The target is a PD(D/E)XK endonuclease domain-containing protein from Paracoccaceae.

Target sequence: MPVQMPLANLTLPPVALHDAAAVSALWSFPDLDTGTLCHHAKILGEAGERFVDSILLRFGMLPLALPEHSSADRLVLHPCAVLKLQVKTATAQRGGGWHFNISKGYNHSPGGVGPYAASDFDLLALVVLPENVVRFSRDRRSSQRIMRSEIAGLRADPRASLEEAMLALGLAAPAPPDNGLAALEGPALIP

Starting minibinder sequence: MSSVERLGESIMRAVRRWGNPPLARAVEKLAEEFEEANSEDSEESIDEFIERVREVYREWFEENQ

A model of the two together, with the target as the first chain:
Amino acid sequence: MPVQMPLANLTLPPVALHDAAAVSALWSFPDLDTGTLCHHAKILGEAGERFVDSILLRFGMLPLALPEHSSADRLVLHPCAVLKLQVKTATAQRGGGWHFNISKGYNHSPGGVGPYAASDFDLLALVVLPENVVRFSRDRRSSQRIMRSEIAGLRADPRASLEEAMLALGLAAPAPPDNGLAALEGPALIP
Amino acid sequence: MSSVERLGESIMRAVRRWGNPPLARAVEKLAEEFEEANSEDSEESIDEFIERVREVYREWFEENQ
Repeated sequence: MPVQMPLANLTLPPVALHDAAAVSALWSFPDLDTGTLCHHAKILGEAGERFVDSILLRFGMLPLALPEHSSADRLVLHPCAVLKLQVKTATAQRGGGWHFNISKGYNHSPGGVGPYAASDFDLLALVVLPENVVRFSRDRRSSQRIMRSEIAGLRADPRASLEEAMLALGLAAPAPPDNGLAALEGPALIP
Repeated sequence: MSSVERLGESIMRAVRRWGNPPLARAVEKLAEEFEEANSEDSEESIDEFIERVREVYREWFEENQ
């Protein structure tokens, strides 16, 4: 009759919830070789999505995770709109910057591999994860880059690209709030 | 629980926490109607629900501008 080992025997190998070698390999991020980064692209992509969630929340926009089979990564609630958001994360520098492949689907998708259509997302977030920056846009080109020279500006003002993208969607920055006293006196007084 | 049910609950909670109970009720009503009409967990169902939410959201802000 097998009995689970008592806690007093702590020399047992740690219980690996996931691949323990994969977990320890990421501990040195971002100082990892390209092979290791590519091998763990899924979890690093998730990290990029959560980084974007943090940025959006700071600016009062509520990101909601979408189910895995959805065409976008997030549904973003804004006071004036509901937006579809796609996130792409780069972890390895190449040629003085970071490259992003913005292609919808895979070889067996209905339209094959190709660029995203306007209905697939409203916003794109490009994350350079090693530098903790994001650039927002509405750009659907299948090949995009963030150059090293852009990093300092993106870090200093992450809202700028988001505001520009929102403006292009017809979503101006929120107007200053109306005086709440005027609102309380007006329609609330109808008998 | 289906993907539409989870998404609808998440949206309703977020809108309510954000301080817009009337919009949250509209989303809740939409989610209930959607569940009665179709409980399949498919990409098309999710996309259709999202478009209905976008319509509810747009109508709210057009009426409350």

All structures and outcomes here are computed rather than measured, so real binding may differ.

The first variant carries Y57A, in helix 3 of the binder. The tyrosine lies along target residues H78 through V82 and hydrogen bonds to the backbone of H78. Predicted affinity falls, and the starting design remains the reference. Alanine only grazes the target's V82, and the binder shifts its position, which suggests that the tyrosine helps to seat this helix.

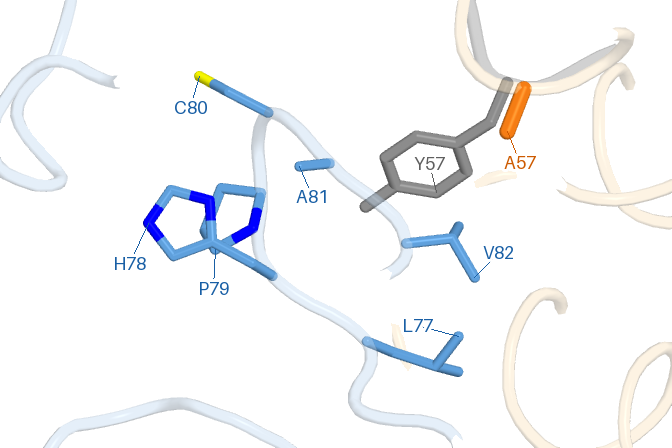
Y57A beside target residues L77 through V82, with the old side chain gray, the new one orange and the target's residues blue. Only one of the repeated predictions is pictured each time, with dashes for its possible hydrogen bonds; a bond that most other predictions lack is treated as absent in the text.

Next, L7V in helix 1 is paired with I50T in helix 3. Both original side chains rest on the target's L66, and I50 also meets its L75. This variant ranks worse and is discarded. V7 scarcely reaches either leucine, while T50 keeps only L75. Elsewhere, binder I11 loses L75 and binder W18 gains target L77. Smaller side chains probably cover this hydrophobic patch less well, though the effects of the two mutations cannot be separated.

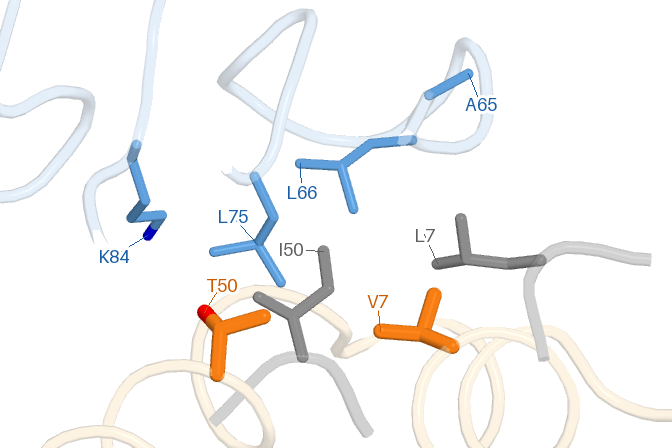
L7V and I50T near target residues A65, L66, L75 and K84.

Y57D returns to the binder tyrosine that spans target H78 through V82, this time substituting a short, acidic side chain. The ranking is about the same, and the reference keeps Y57. Aspartate contacts only V82, but binder A14, W18 and V53 gain contacts with target L64, L77 and V82, respectively. These gains may compensate for the lost ring in a way not seen with alanine, so an aromatic residue is apparently not essential here.

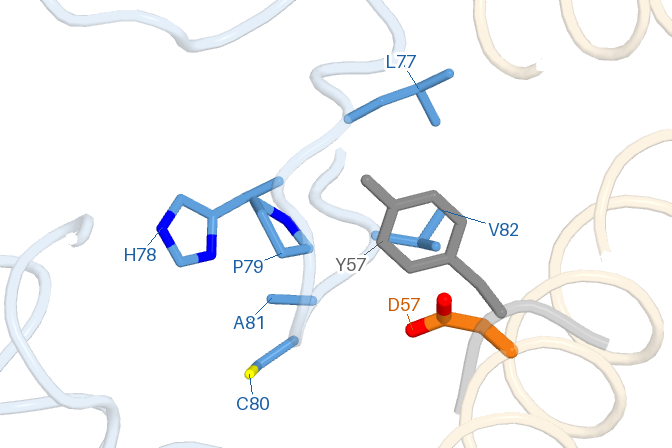
Y57D alongside the target segment from L77 to V82.

The mutation W18L replaces a helix 1 tryptophan that leans on the target's P79. Predicted affinity rises, and this variant becomes the reference. Leucine retains P79 and adds target L62 and L77, while binder A14 now meets target L64 and L77. The smaller side chain likely fits among these nonpolar residues more easily than the broad indole ring, letting the helix settle against them.

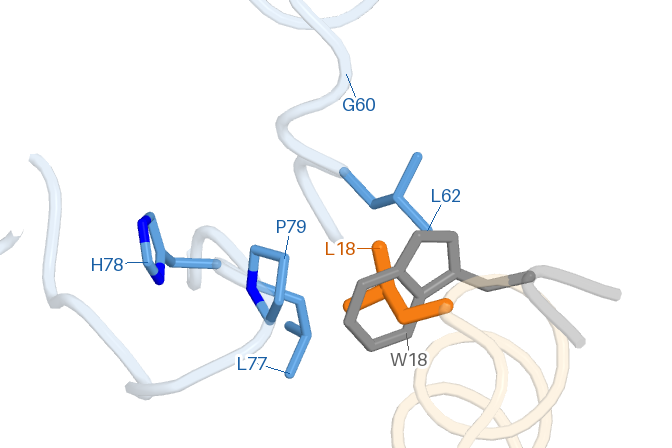
W18L among target residues G60, L62, L77, H78 and P79.

In helix 3, E43Q removes the charge from a glutamate that touches target H69 and S71. Predicted affinity holds about level, so the mutation is set aside. Glutamine contacts target S70 and hydrogen bonds to its backbone. However, binder D41 loses its hydrogen bond to H69, and target K84 loses both a salt bridge with binder D47 and contact with binder I50. The gains and losses may cancel.

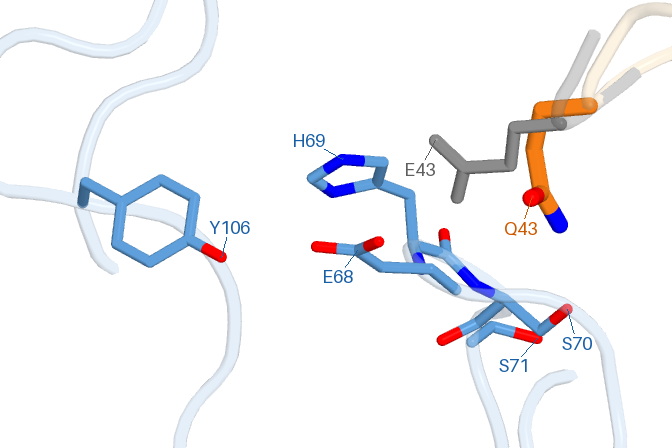
E43Q near target residues E68, H69, S70 and S71.

Farther along helix 3, R54F puts an aromatic ring in place of an arginine that forms a salt bridge with target D122. The variant ranks far worse and is dropped. Phenylalanine lies against target L75, V82 and K84, and binder Y57 gains a hydrogen bond to the backbone of target H78, but the bridge to D122 is gone. Binder D41, D47 and I50 also lose their links to target H69, K84 and L75, respectively. The likely lesson is that nonpolar contact cannot replace this charge pair.

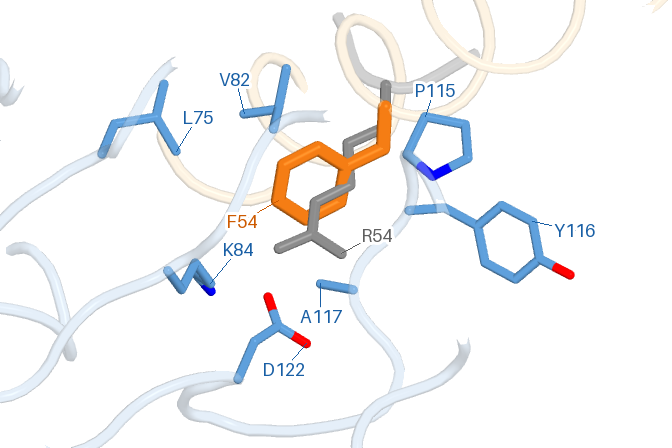
R54F with target residues including L75, V82, K84 and D122.

V53I enlarges a helix 3 valine that only brushes the target's V82. The result ranks about level with the reference and is not kept. Isoleucine makes the same marginal contact, so its extra carbon appears to add little to the interface.

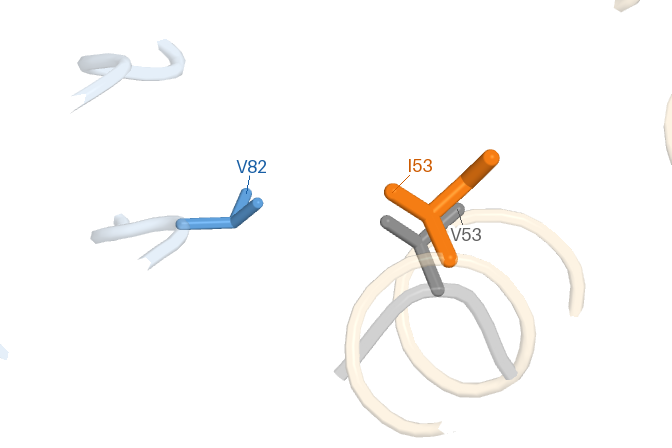
V53I next to target residue V82.

Near the start of helix 1, S3I changes a serine that sits against target P67. Predicted affinity is essentially unchanged, and serine stays. Isoleucine touches the same proline, while binder D41 loses its hydrogen bond to target H69. A more hydrophobic side chain seems to find no new partner here.

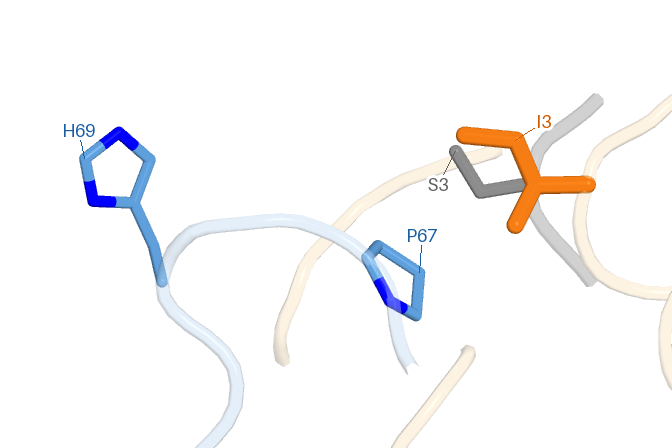
S3I near target residues P67 and H69.

The next variant, I50L, alters the branching of a helix 3 side chain that contacts target L75 and K84 in the reference. It ranks worse, so isoleucine is retained. Leucine has the same partners, which leaves the result unexplained by contacts, although the shape of isoleucine may suit the space better.

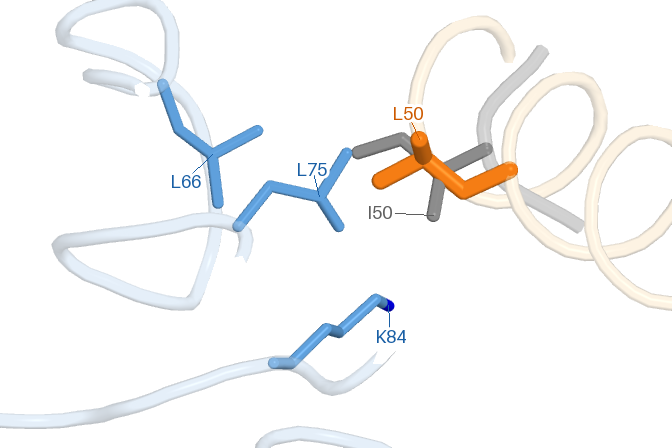
I50L beside target residues L66, L75 and K84.

F34H lies in helix 2, where the phenylalanine makes no consistent contact with the target. This variant ranks better and becomes the reference, carrying W18L with it. Histidine has no lasting target contact either, and the hydrogen bond from binder D41 to target H69 disappears. The contacts do not account for the gain, which might arise within the binder's own fold.

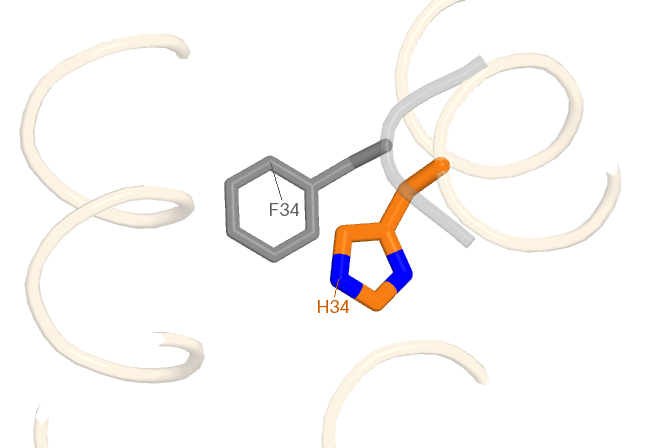
F34H in the binder, with no target residue close enough to be drawn.

S39P places proline in a binder loop, replacing a serine with no regular partner on the target. Predicted affinity falls, and the reference stands. Proline likewise has no such partner, although binder I50 gains target L66 and binder R54 gains target V82 and K84. These additions do not explain the decline; the restricted backbone of proline may strain the loop.

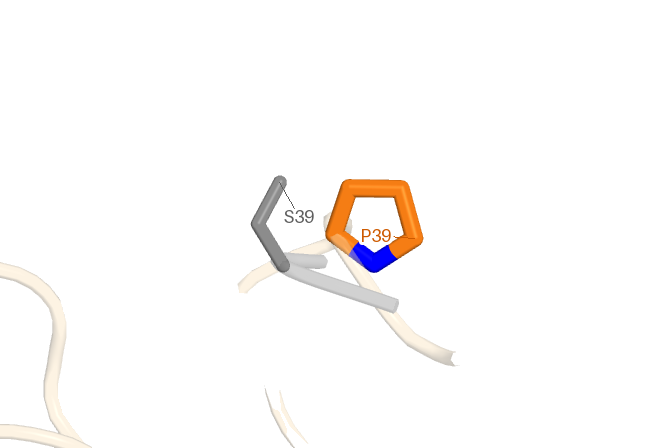
S39P in a binder loop, with no target residue near enough to show.

Another variant combines L7R in helix 1 with D47N in helix 3. L7 rests on target L66, whereas D47 now only skims target S71 and K84. The pair ranks far worse and is rejected. The binder can no longer be placed reliably on the target, so no new contacts can be described. A charge introduced against the target's leucines is a plausible cause, but D47N may contribute too.

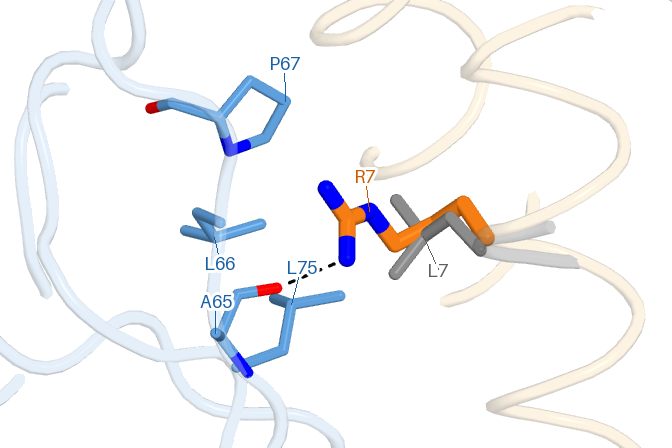
L7R with target residues A65, L66, P67 and L75.

V15T in helix 1 is then tested together with E43Q in helix 3. In the reference, V15 makes glancing contact with target L77, and E43 touches target H69. Predicted affinity rises, and both mutations enter the reference. Threonine still just reaches L77, while glutamine keeps H69 and adds a hydrogen bond to target S70. Binder L7 also gains target L75, and binder R54 gains target V82 and K84. The hydrogen bond may help, but E43Q alone makes little difference in an earlier reference and V15T is not tested alone, so the credit belongs to the pair.

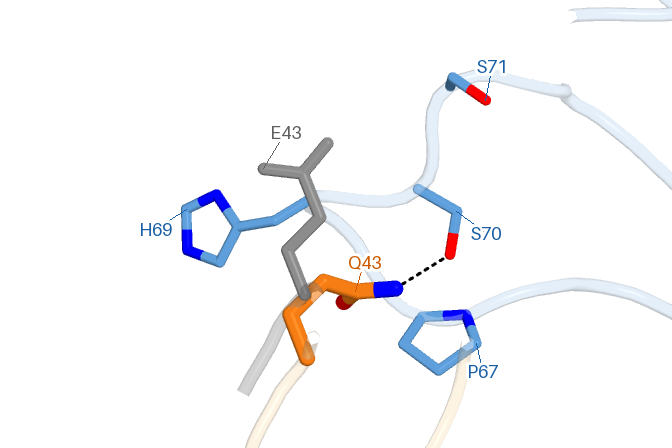
E43Q beside target residues P67, H69, S70 and S71.

G19Y puts a large ring in the loop after helix 1, where the binder's glycine lightly touches target P177. Predicted affinity falls sharply, and glycine is kept. Tyrosine finds no stable partner on the target. Binder A14 trades target L62 for L64, binder Y57 loses target C80, and binder R54 no longer has its charge close to that of target K84. Glycine often ends a helix with backbone angles that other residues adopt poorly, so the substitution may distort this turn.

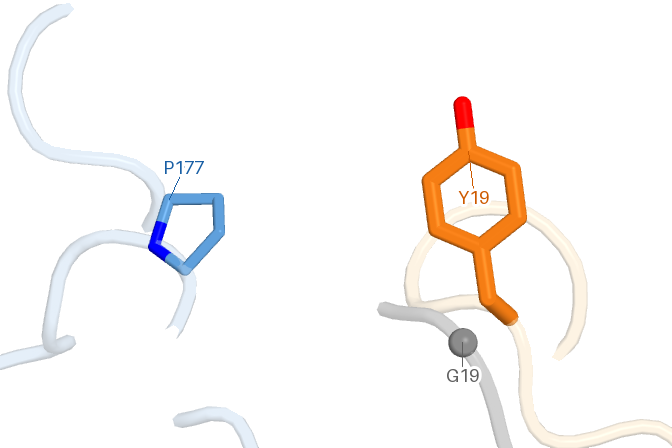
G19Y near target residue P177.

I46L exchanges a helix 3 isoleucine, which lies against target P67, for its isomer. The ranking hardly moves, and the reference is unchanged. Leucine meets the same proline, suggesting that either shape serves here.

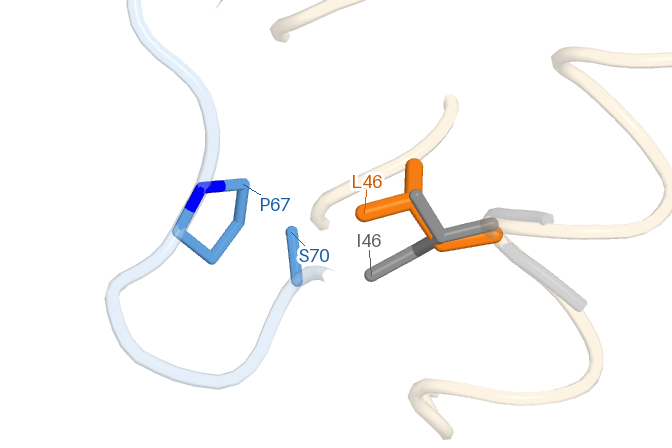
I46L next to target residues P67 and S70.

The best design overall carries V15T, W18L, F34H and E43Q. It ranks far better than the starting design, and its interface is predicted with confidence.

Final sequence: MSSVERLGESIMRATRRLGNPPLARAVEKLAEEHEEANSEDSQESIDEFIERVREVYREWFEENQ

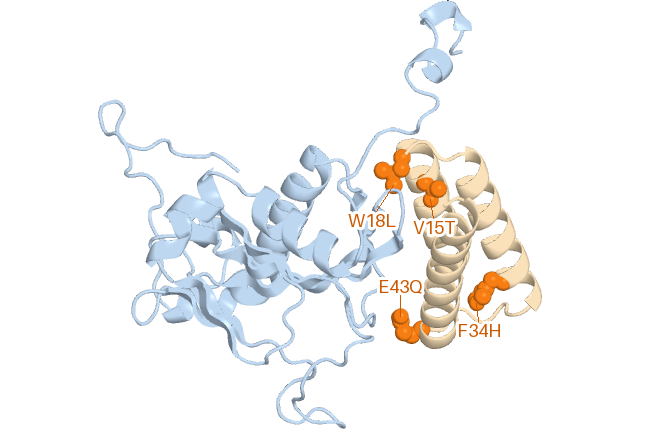
The whole final complex, with the target pale blue, the binder pale orange and the side chains that differ from the start as orange spheres.

The predictions favor a binder whose helices 1 and 3 cover the target's hydrophobic strands, especially L62, L64, L75 and L77, along with the neighboring L66. Binder L7, I11, A14, L18 and I50 supply this nonpolar surface, with leucine preferred to tryptophan at position 18 and isoleucine to leucine at position 50. Binder Y57 and F61 cover the target's P79 to V82 segment, although aspartate is tolerated at position 57. Among polar contacts, the clearest preference is for arginine at binder position 54, opposite target D122. Binder E51 pairs with target K84, and binder Q43, favored together with T15, hydrogen bonds to target S70. Away from the interface, histidine is preferred to phenylalanine at binder position 34.

In the binder, the predictions argue against phenylalanine at position 54, alanine at 57, a bulky ring in place of G19 and proline at 39. Shrinking or charging L7 also looks unfavorable, although that evidence comes only from paired mutations.